The starting design was a 114-residue nanobody, modelled against a helical face of the Clp protease adaptor ClpS from an Acidobacteriota bacterium.

Target sequence: MTQTITRKEREDRSLEEKAPLFNVVLLNDDDHSYDYVIEMLQKIFCFSWQQAYDHAVEVDFTGRTILITCGLEEAQFARDQVHSYGVDHRIPHCRGSMSAIIEPAEPSAS

Starting nanobody: QVQLVETGGGLVQPGGSLRLSCTASGFTFKDRIMTWYRQAPGKQRELVAVISSKGDRTNYTDSVRGRFTISRDNTKNMVYLQMNSLKPEDTAVYYCNVLLIDSWGQGTQVTVSS

Predicted starting complex, target first:
């Protein structure tokens, strides 16, 4: 019995080999607590507490942190989930979600 | 590869002081955020302190704030933890680490005992 690769499977493989990768980048702001960031990152990205905390430190200290690197559609979905997560109820003046952006991923140096 | 070597631990009485050192190699030290963790017997490893790449920002877990000071020397690729007013609860193996990197040294034992 010969094994055949479906049109969808062949297209997915081709897209993986040729498709550019994108970073989903979380941007710092003063309207969200560490607890908010940790909880959000654990829920949206399934990070461990330690991974989420490390990202929270990086964004707080440097202004940004790269959360994941993936294809454009997955990146857009992840960004939209960040933008939909909601207010930080711990911060009375908080008016909405944190901001994420999508940028082309740099070629690997390593 | 990332290599981290912690030194300066020891046995000290409550209220005493110790200074831990960490020698780092295998990465661009001056560009990375560095941390200290500790692990007491039978407990999970917990964050103690964090310092920015330039050394201009720090943060601490509440139980050590005001007693411990993290610092770094980017010319020597070293991170330090000055521990003052030590308590028995501070007894643990102490580790330095690079933020977002899962690579650990042997640690250095700190024992605070009356």
């Amino acid at each position: 019995m010969t094994q055949t690769i479906t049109r969808k499977e062949r297209e997915d493989r081709s897209l993986e080999e040729k498709a550019p990768l994108f970073n989903v980048v979380l941007l710092n702001d003063d309207d969200h607590s560490y607890d908010y960031v940790i909880e959000m990152l654990q829920k949206i990205f399934c990070f461990s507490w330690q991974q989420a905390y490390d990202h929270a430190v990086e964004v707080d200290f440097t202004g940004r942190t790269i959360l994941i690197t993936c294809g454009l559609e997955e990146a857009q979905f992840a960004r939209d989930q960040v933008h939909s997560y909601g207010v930080d109820h711990r911060i009375p003046h908080c008016r909405g979600s944190m901001s994420a952006i999508i940028e082309p991923a740099e070629p690997s140096a390593s | 590869q990332v290599q981290l070597v912690e030194t300066g631990g020891g046995l000290v009485q409550p209220g005493g002081s110790l200074r831990l050192s960490c020698t780092a190699s295998g990465f661009t030290f001056k560009d990375r955020i560095m941390t200290w963790y500790r692990q007491a017997p039978g407990k999970q490893r917990e964050l103690v302190a964090v310092i920015s790449s330039k050394g201009d920002r720090t943060n601490y877990t509440d139980s050590v704030r005001g007693r411990f000071t993290i610092s770094r020397d980017n010319t020597k690729n070293m991170v330090y933890l000055q521990m003052n007013s030590l308590k028995p609860e501070d007894t643990a193996v102490y580790y330095c680490n690079v933020l977002l990197i899962d690579s650990w040294g042997q640690g250095t034992q700190v024992t605070v005992s009356s």

Residues are numbered sequentially along each chain, without an antibody numbering scheme. All structures and binding effects described here were computed, and none was measured.

The nanobody's I33 in CDR1 and V50, S52 and R57 in CDR2 gathered around the target's F61. R57 also made a salt bridge and a backbone hydrogen bond with target D60. In CDR3, L99 lay against target D54, V57 and E58, while L100 touched D54, H55 and E58 and hydrogen-bonded to D54 through its backbone. From the framework, Y37 hydrogen-bonded to target Q50 and L47 rested on Y53. Each round was built on and compared with the best design so far, called the template.

The short version for round 1, R57V/L100I: likely much worse binding. The variant could not be placed reliably on the target. Valine has neither the reach nor the charge to replace arginine's salt bridge with target D60, and isoleucine branches closer to the backbone than leucine does. Either change could have been responsible.

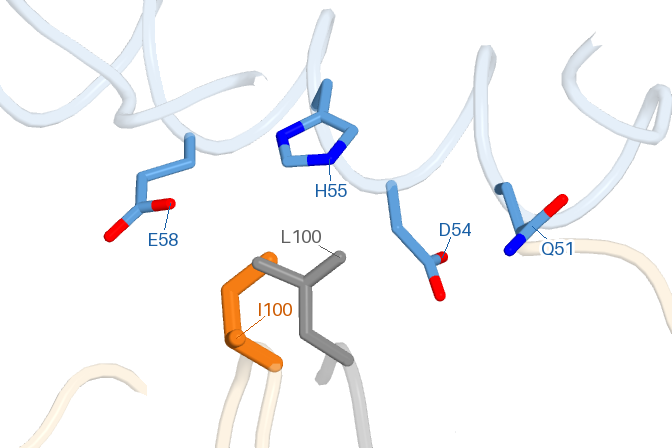
L100I near target Q51, D54, H55 and E58, with the old side chain in gray, the new one in orange and target residues in blue. Each close-up shows one of several predicted models, with close polar atoms joined by dashes; the discussion ignores those that don't recur across predictions.

Carrying S52T/L100K in round 2, the binder was predicted to interact far more weakly than the template, and its position was uncertain. Threonine added a methyl group beside target F61. Lysine might seem suited to the target's acidic D54 and E58, but it gave up leucine's compact, branched packing surface.

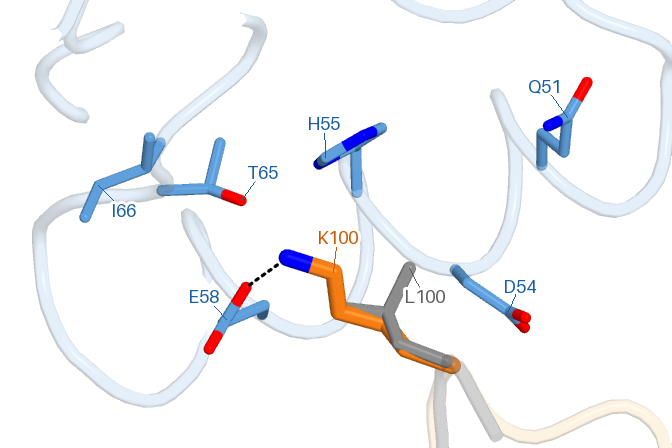
L100K with target D54, H55 and E58.

The S52F/L100W variant of round 3 was expected to be far less able to bind. No dependable pose emerged. Large rings replaced a small serine beside target F61 and a leucine against D54, H55 and E58, so crowding was a plausible cause.

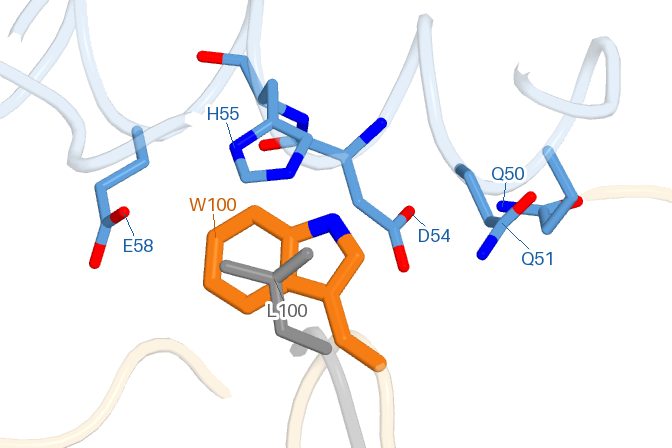
L100W laid onto the template's pose, near target D54, H55 and E58.

In round 4, the predicted outcome of L99Y/L100V was a large loss of engagement, with no settled placement. Both CDR3 leucines had lain along the target helix bearing D54 and E58. Enlarging one while shortening the other may have spoiled their joint fit.

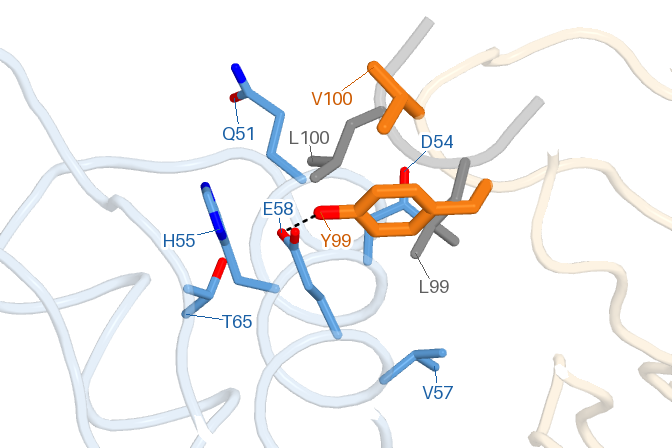
L99Y and L100V with target D54, H55, V57 and E58.

In silico, V50A/L100V sharply lowered affinity in round 5, and the model could not dock the variant with any certainty. Both substitutions trimmed hydrophobic side chains, one facing target F61 and the other D54, H55 and E58. Too little packing surface probably remained.

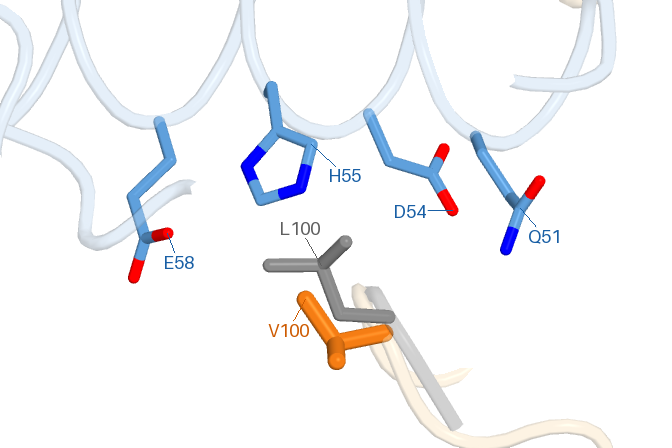
L100V beside target Q51, D54, H55 and E58.

Round 6 tried K30S/L100K, and the short version was likely worse binding. Position 30 in CDR1 had no steady target contact before or after. In a shifted pose, K100 touched target D54 and formed a salt bridge with E58, but the H55 contact and the backbone hydrogen bond to D54 were gone. The new charge pair apparently did not make up for leucine's fit.

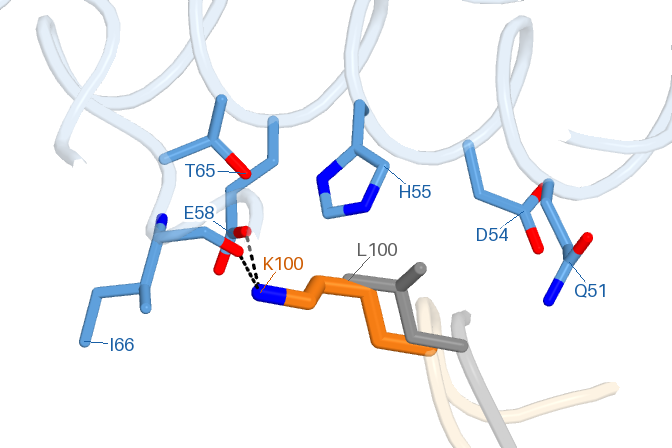
L100K among target D54, H55, E58 and T65.

With R57L/L100I in round 7, the modelled interaction was far weaker than the template's and lacked a trustworthy pose. Leucine is longer than the valine tried at binder position 57, but equally unable to pair with target D60. Since L100I was present both times, the cost of losing arginine could not be isolated.

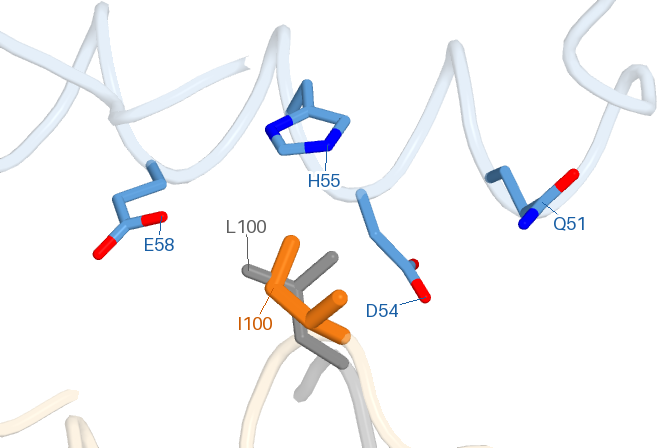
L100I against target D54, H55 and E58.

Round 8's V50I/N59Q variant was predicted to be far better able to bind, and it became the template. Each substitution added one carbon in CDR2. I50 kept its contact with target F61, and Q59 settled against the ring that asparagine had only grazed. Fuller enclosure of this hydrophobic ring was a likely explanation, though the credit belonged to the pair.

Elsewhere, binder R57 gained a hydrogen bond to the backbone of F61. In the framework, Y37 moved from target Q50 to Y53, and L47 from target Y53 to V57.

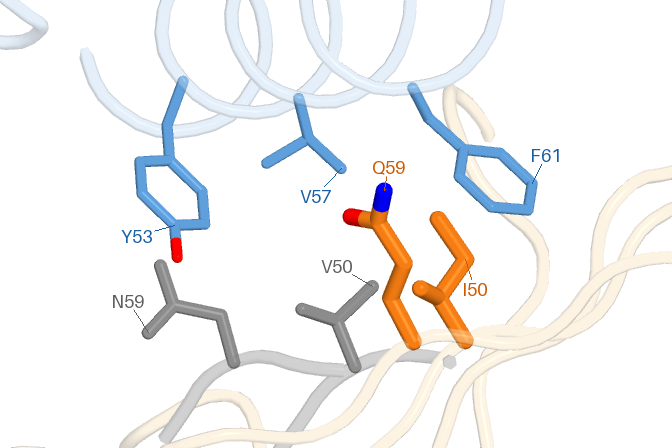
V50I and N59Q with target Y53, V57 and F61.

For S52T/L99R in round 9, the computed outcome was a large loss, with no reliable binding position. Arginine offered a charge to target D54 and E58, but it also put a long, flexible side chain where leucine had met the hydrophobic V57. That mismatch, the extra methyl beside F61, or both may have disturbed the interface.

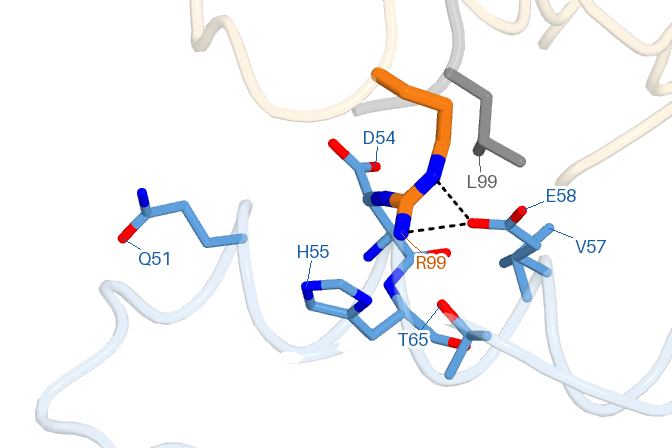
L99R near target D54, V57 and E58.

In round 10, L99V/D102E raised the predicted affinity, and both CDR3 substitutions were carried into the new template. V99 retained contact only with target D54, while E102 lost the contact that aspartate had been making with target Q50.

The gains appeared elsewhere. Binder I33 and I50 both reached target V57, and Y37 recovered its hydrogen bond to Q50. Meanwhile, Y37 left target Y53, L47 left V57, and binder R57 lost its bond to the F61 backbone. A smaller residue at 99 may have let CDR1 and CDR2 close in on V57, although a contribution from E102 could not be excluded.

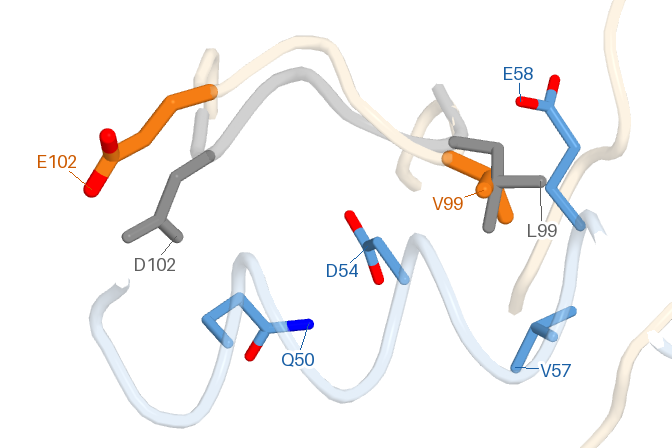
L99V and D102E with target Q50, D54, V57 and E58.

Round 11 brought S52T/L100K to this template, and the verdict was likely much worse binding. As in round 2, the pose was unresolved. The substitutions gained since then evidently did not offset a bulkier neighbor for target F61 combined with the loss of leucine at H55.

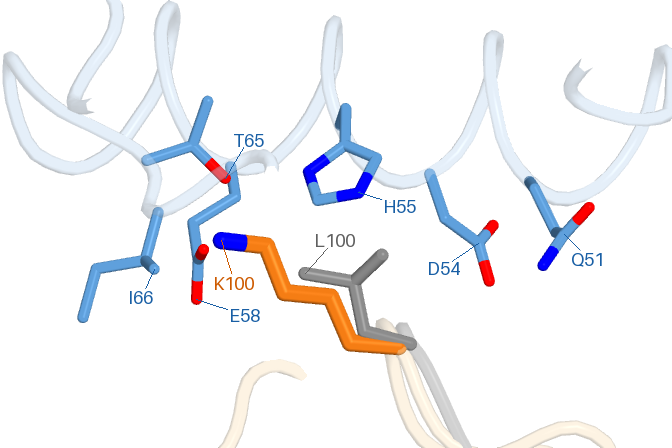
L100K laid onto the template's pose, beside target D54, H55 and E58.

Carrying S52G/L100Y in round 12, the binder was expected to hold the target far more weakly than the template did. It found no convincing placement. Glycine removed the side chain that touched target F61 and may have loosened CDR2, while tyrosine put a broad ring into the space leucine had filled.

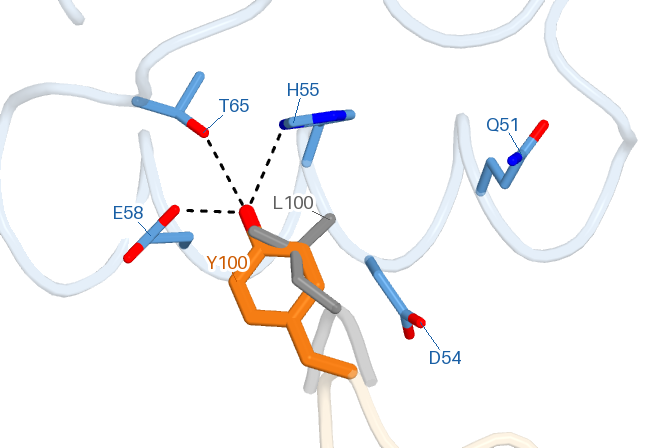
L100Y with target D54, H55, E58 and T65.

The S52D/L100T variant in round 13 was judged far less able to bind in the model, which gave no firm pose. Aspartate brought a negative charge next to target F61, on an already acidic face. Threonine, shorter and more polar than leucine, was probably a poor replacement against H55 and E58.

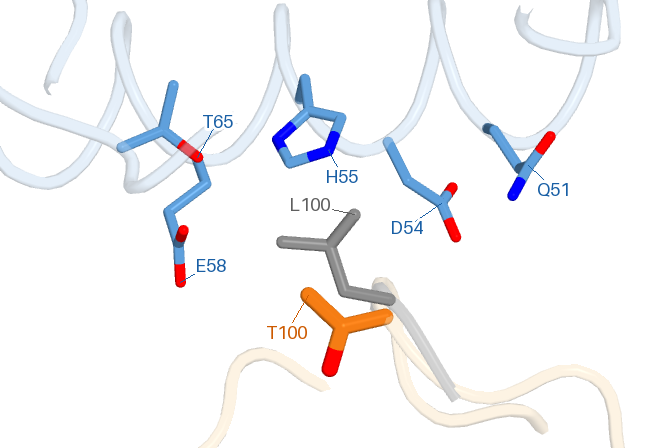
L100T laid onto the template's pose, near target D54, H55 and E58.

The predicted result of I50L/L100F in round 14 was a steep loss of engagement, and the binder's orientation was unclear. Both positions stayed hydrophobic, which suggested that shape mattered too. Leucine branches differently from the isoleucine that met target V57 and F61, and phenylalanine is larger and flatter than the leucine it replaced.

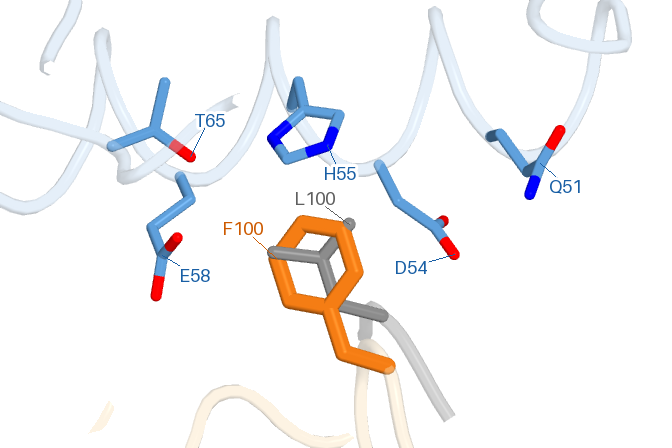
L100F beside target D54, H55 and E58.

In silico, round 15's V98P/L100W greatly reduced affinity. W100 still touched target D54, H55 and E58 and added a hydrogen bond to E58, but the backbone bond to D54 disappeared. P98 lost valine's faint contact with D54. Binder Y37 now touched target Y53, and L47 and I50 reached Y34.

These added contacts did not explain the loss. Proline may have distorted CDR3, or tryptophan may have lifted its backbone away from D54.

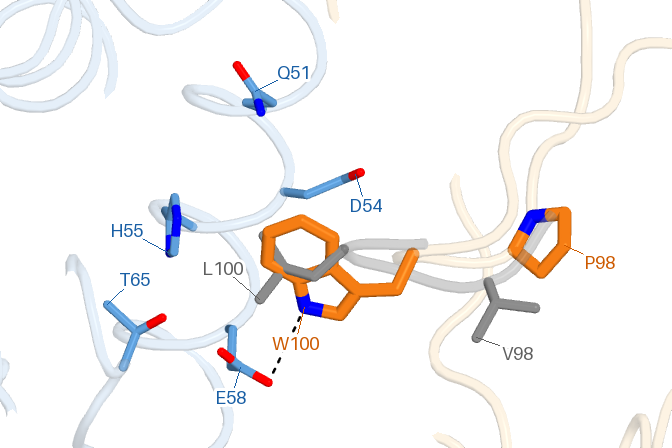
L100W and V98P with target D54, H55 and E58.

Round 16 restored two starting residues with I50V/V99L, which in short meant likely worse binding. L99 regained target V57 and E58, but V50 and I33 lost V57, and binder R57 lost both its salt bridge and its hydrogen bond with D60. Y37 picked up target Y53 and a hydrogen bond to D54, and L47 touched V57. The binder seemed to have traded CDR1 and CDR2 contacts for less useful ones elsewhere.

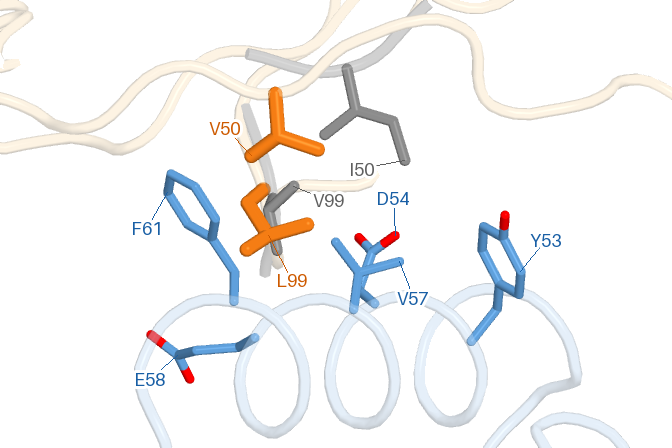
V99L and I50V with target Y53, D54, V57, E58 and F61.

With S52T/V99L in round 17, the computed interaction was weaker than the template's. T52 still touched target F61, so threonine did not by itself prevent docking. L99 again reached target V57 and E58, while I33 and I50 lost V57. Binder R57 exchanged its hydrogen bond to the D60 backbone for one to F61, and Y37 and L47 returned to target Y53 and V57. Together with rounds 10 and 16, this suggested that leucine at 99 kept I33 and I50 away from V57.

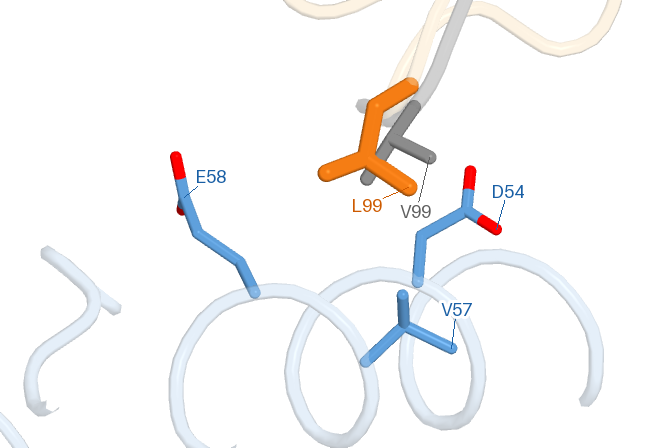
V99L with target D54, V57 and E58.

The best design overall came from round 10 and carried V50I/N59Q/L99V/D102E. It was predicted to bind far better than the start, with a confidently modelled interface.

Final nanobody: QVQLVETGGGLVQPGGSLRLSCTASGFTFKDRIMTWYRQAPGKQRELVAIISSKGDRTQYTDSVRGRFTISRDNTKNMVYLQMNSLKPEDTAVYYCNVVLIESWGQGTQVTVSS

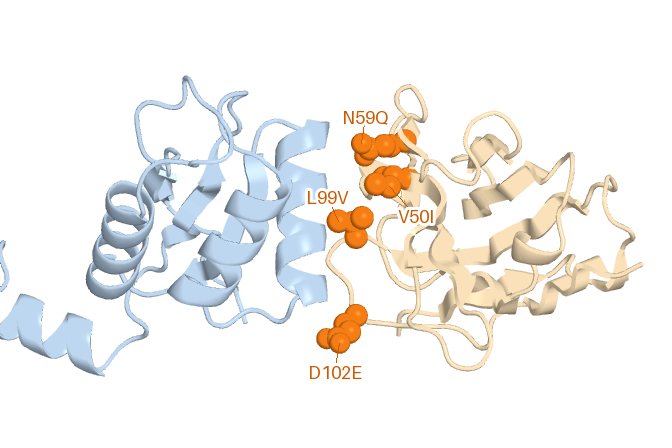
The whole final complex, with the target in pale blue, the binder in pale orange and side chains that differ from the start as orange spheres.

For this target, the predictions favored close packing around its F61 and V57. Binder I33 and I50 supplied branched hydrophobic side chains to both, while a small S52 and the longer Q59 flanked F61. At the edges, a positively charged R57 paired with target D60, and Y37 hydrogen-bonded to Q50. In CDR3, the preference was for a compact valine at 99, alongside E102, and for leucine at 100, lying against target D54, H55 and E58 with its backbone bonded to D54.

The predictions disfavored variants that shrank position 50, enlarged 99, removed the charge at 57 or replaced S52. Above all, every variant that replaced L100 fared worse, whether the new residue was aromatic, charged, polar or differently branched. Because substitutions always came in pairs, these preferences remained inferences, but they pointed to modest adjustments of fit over added bulk or charge.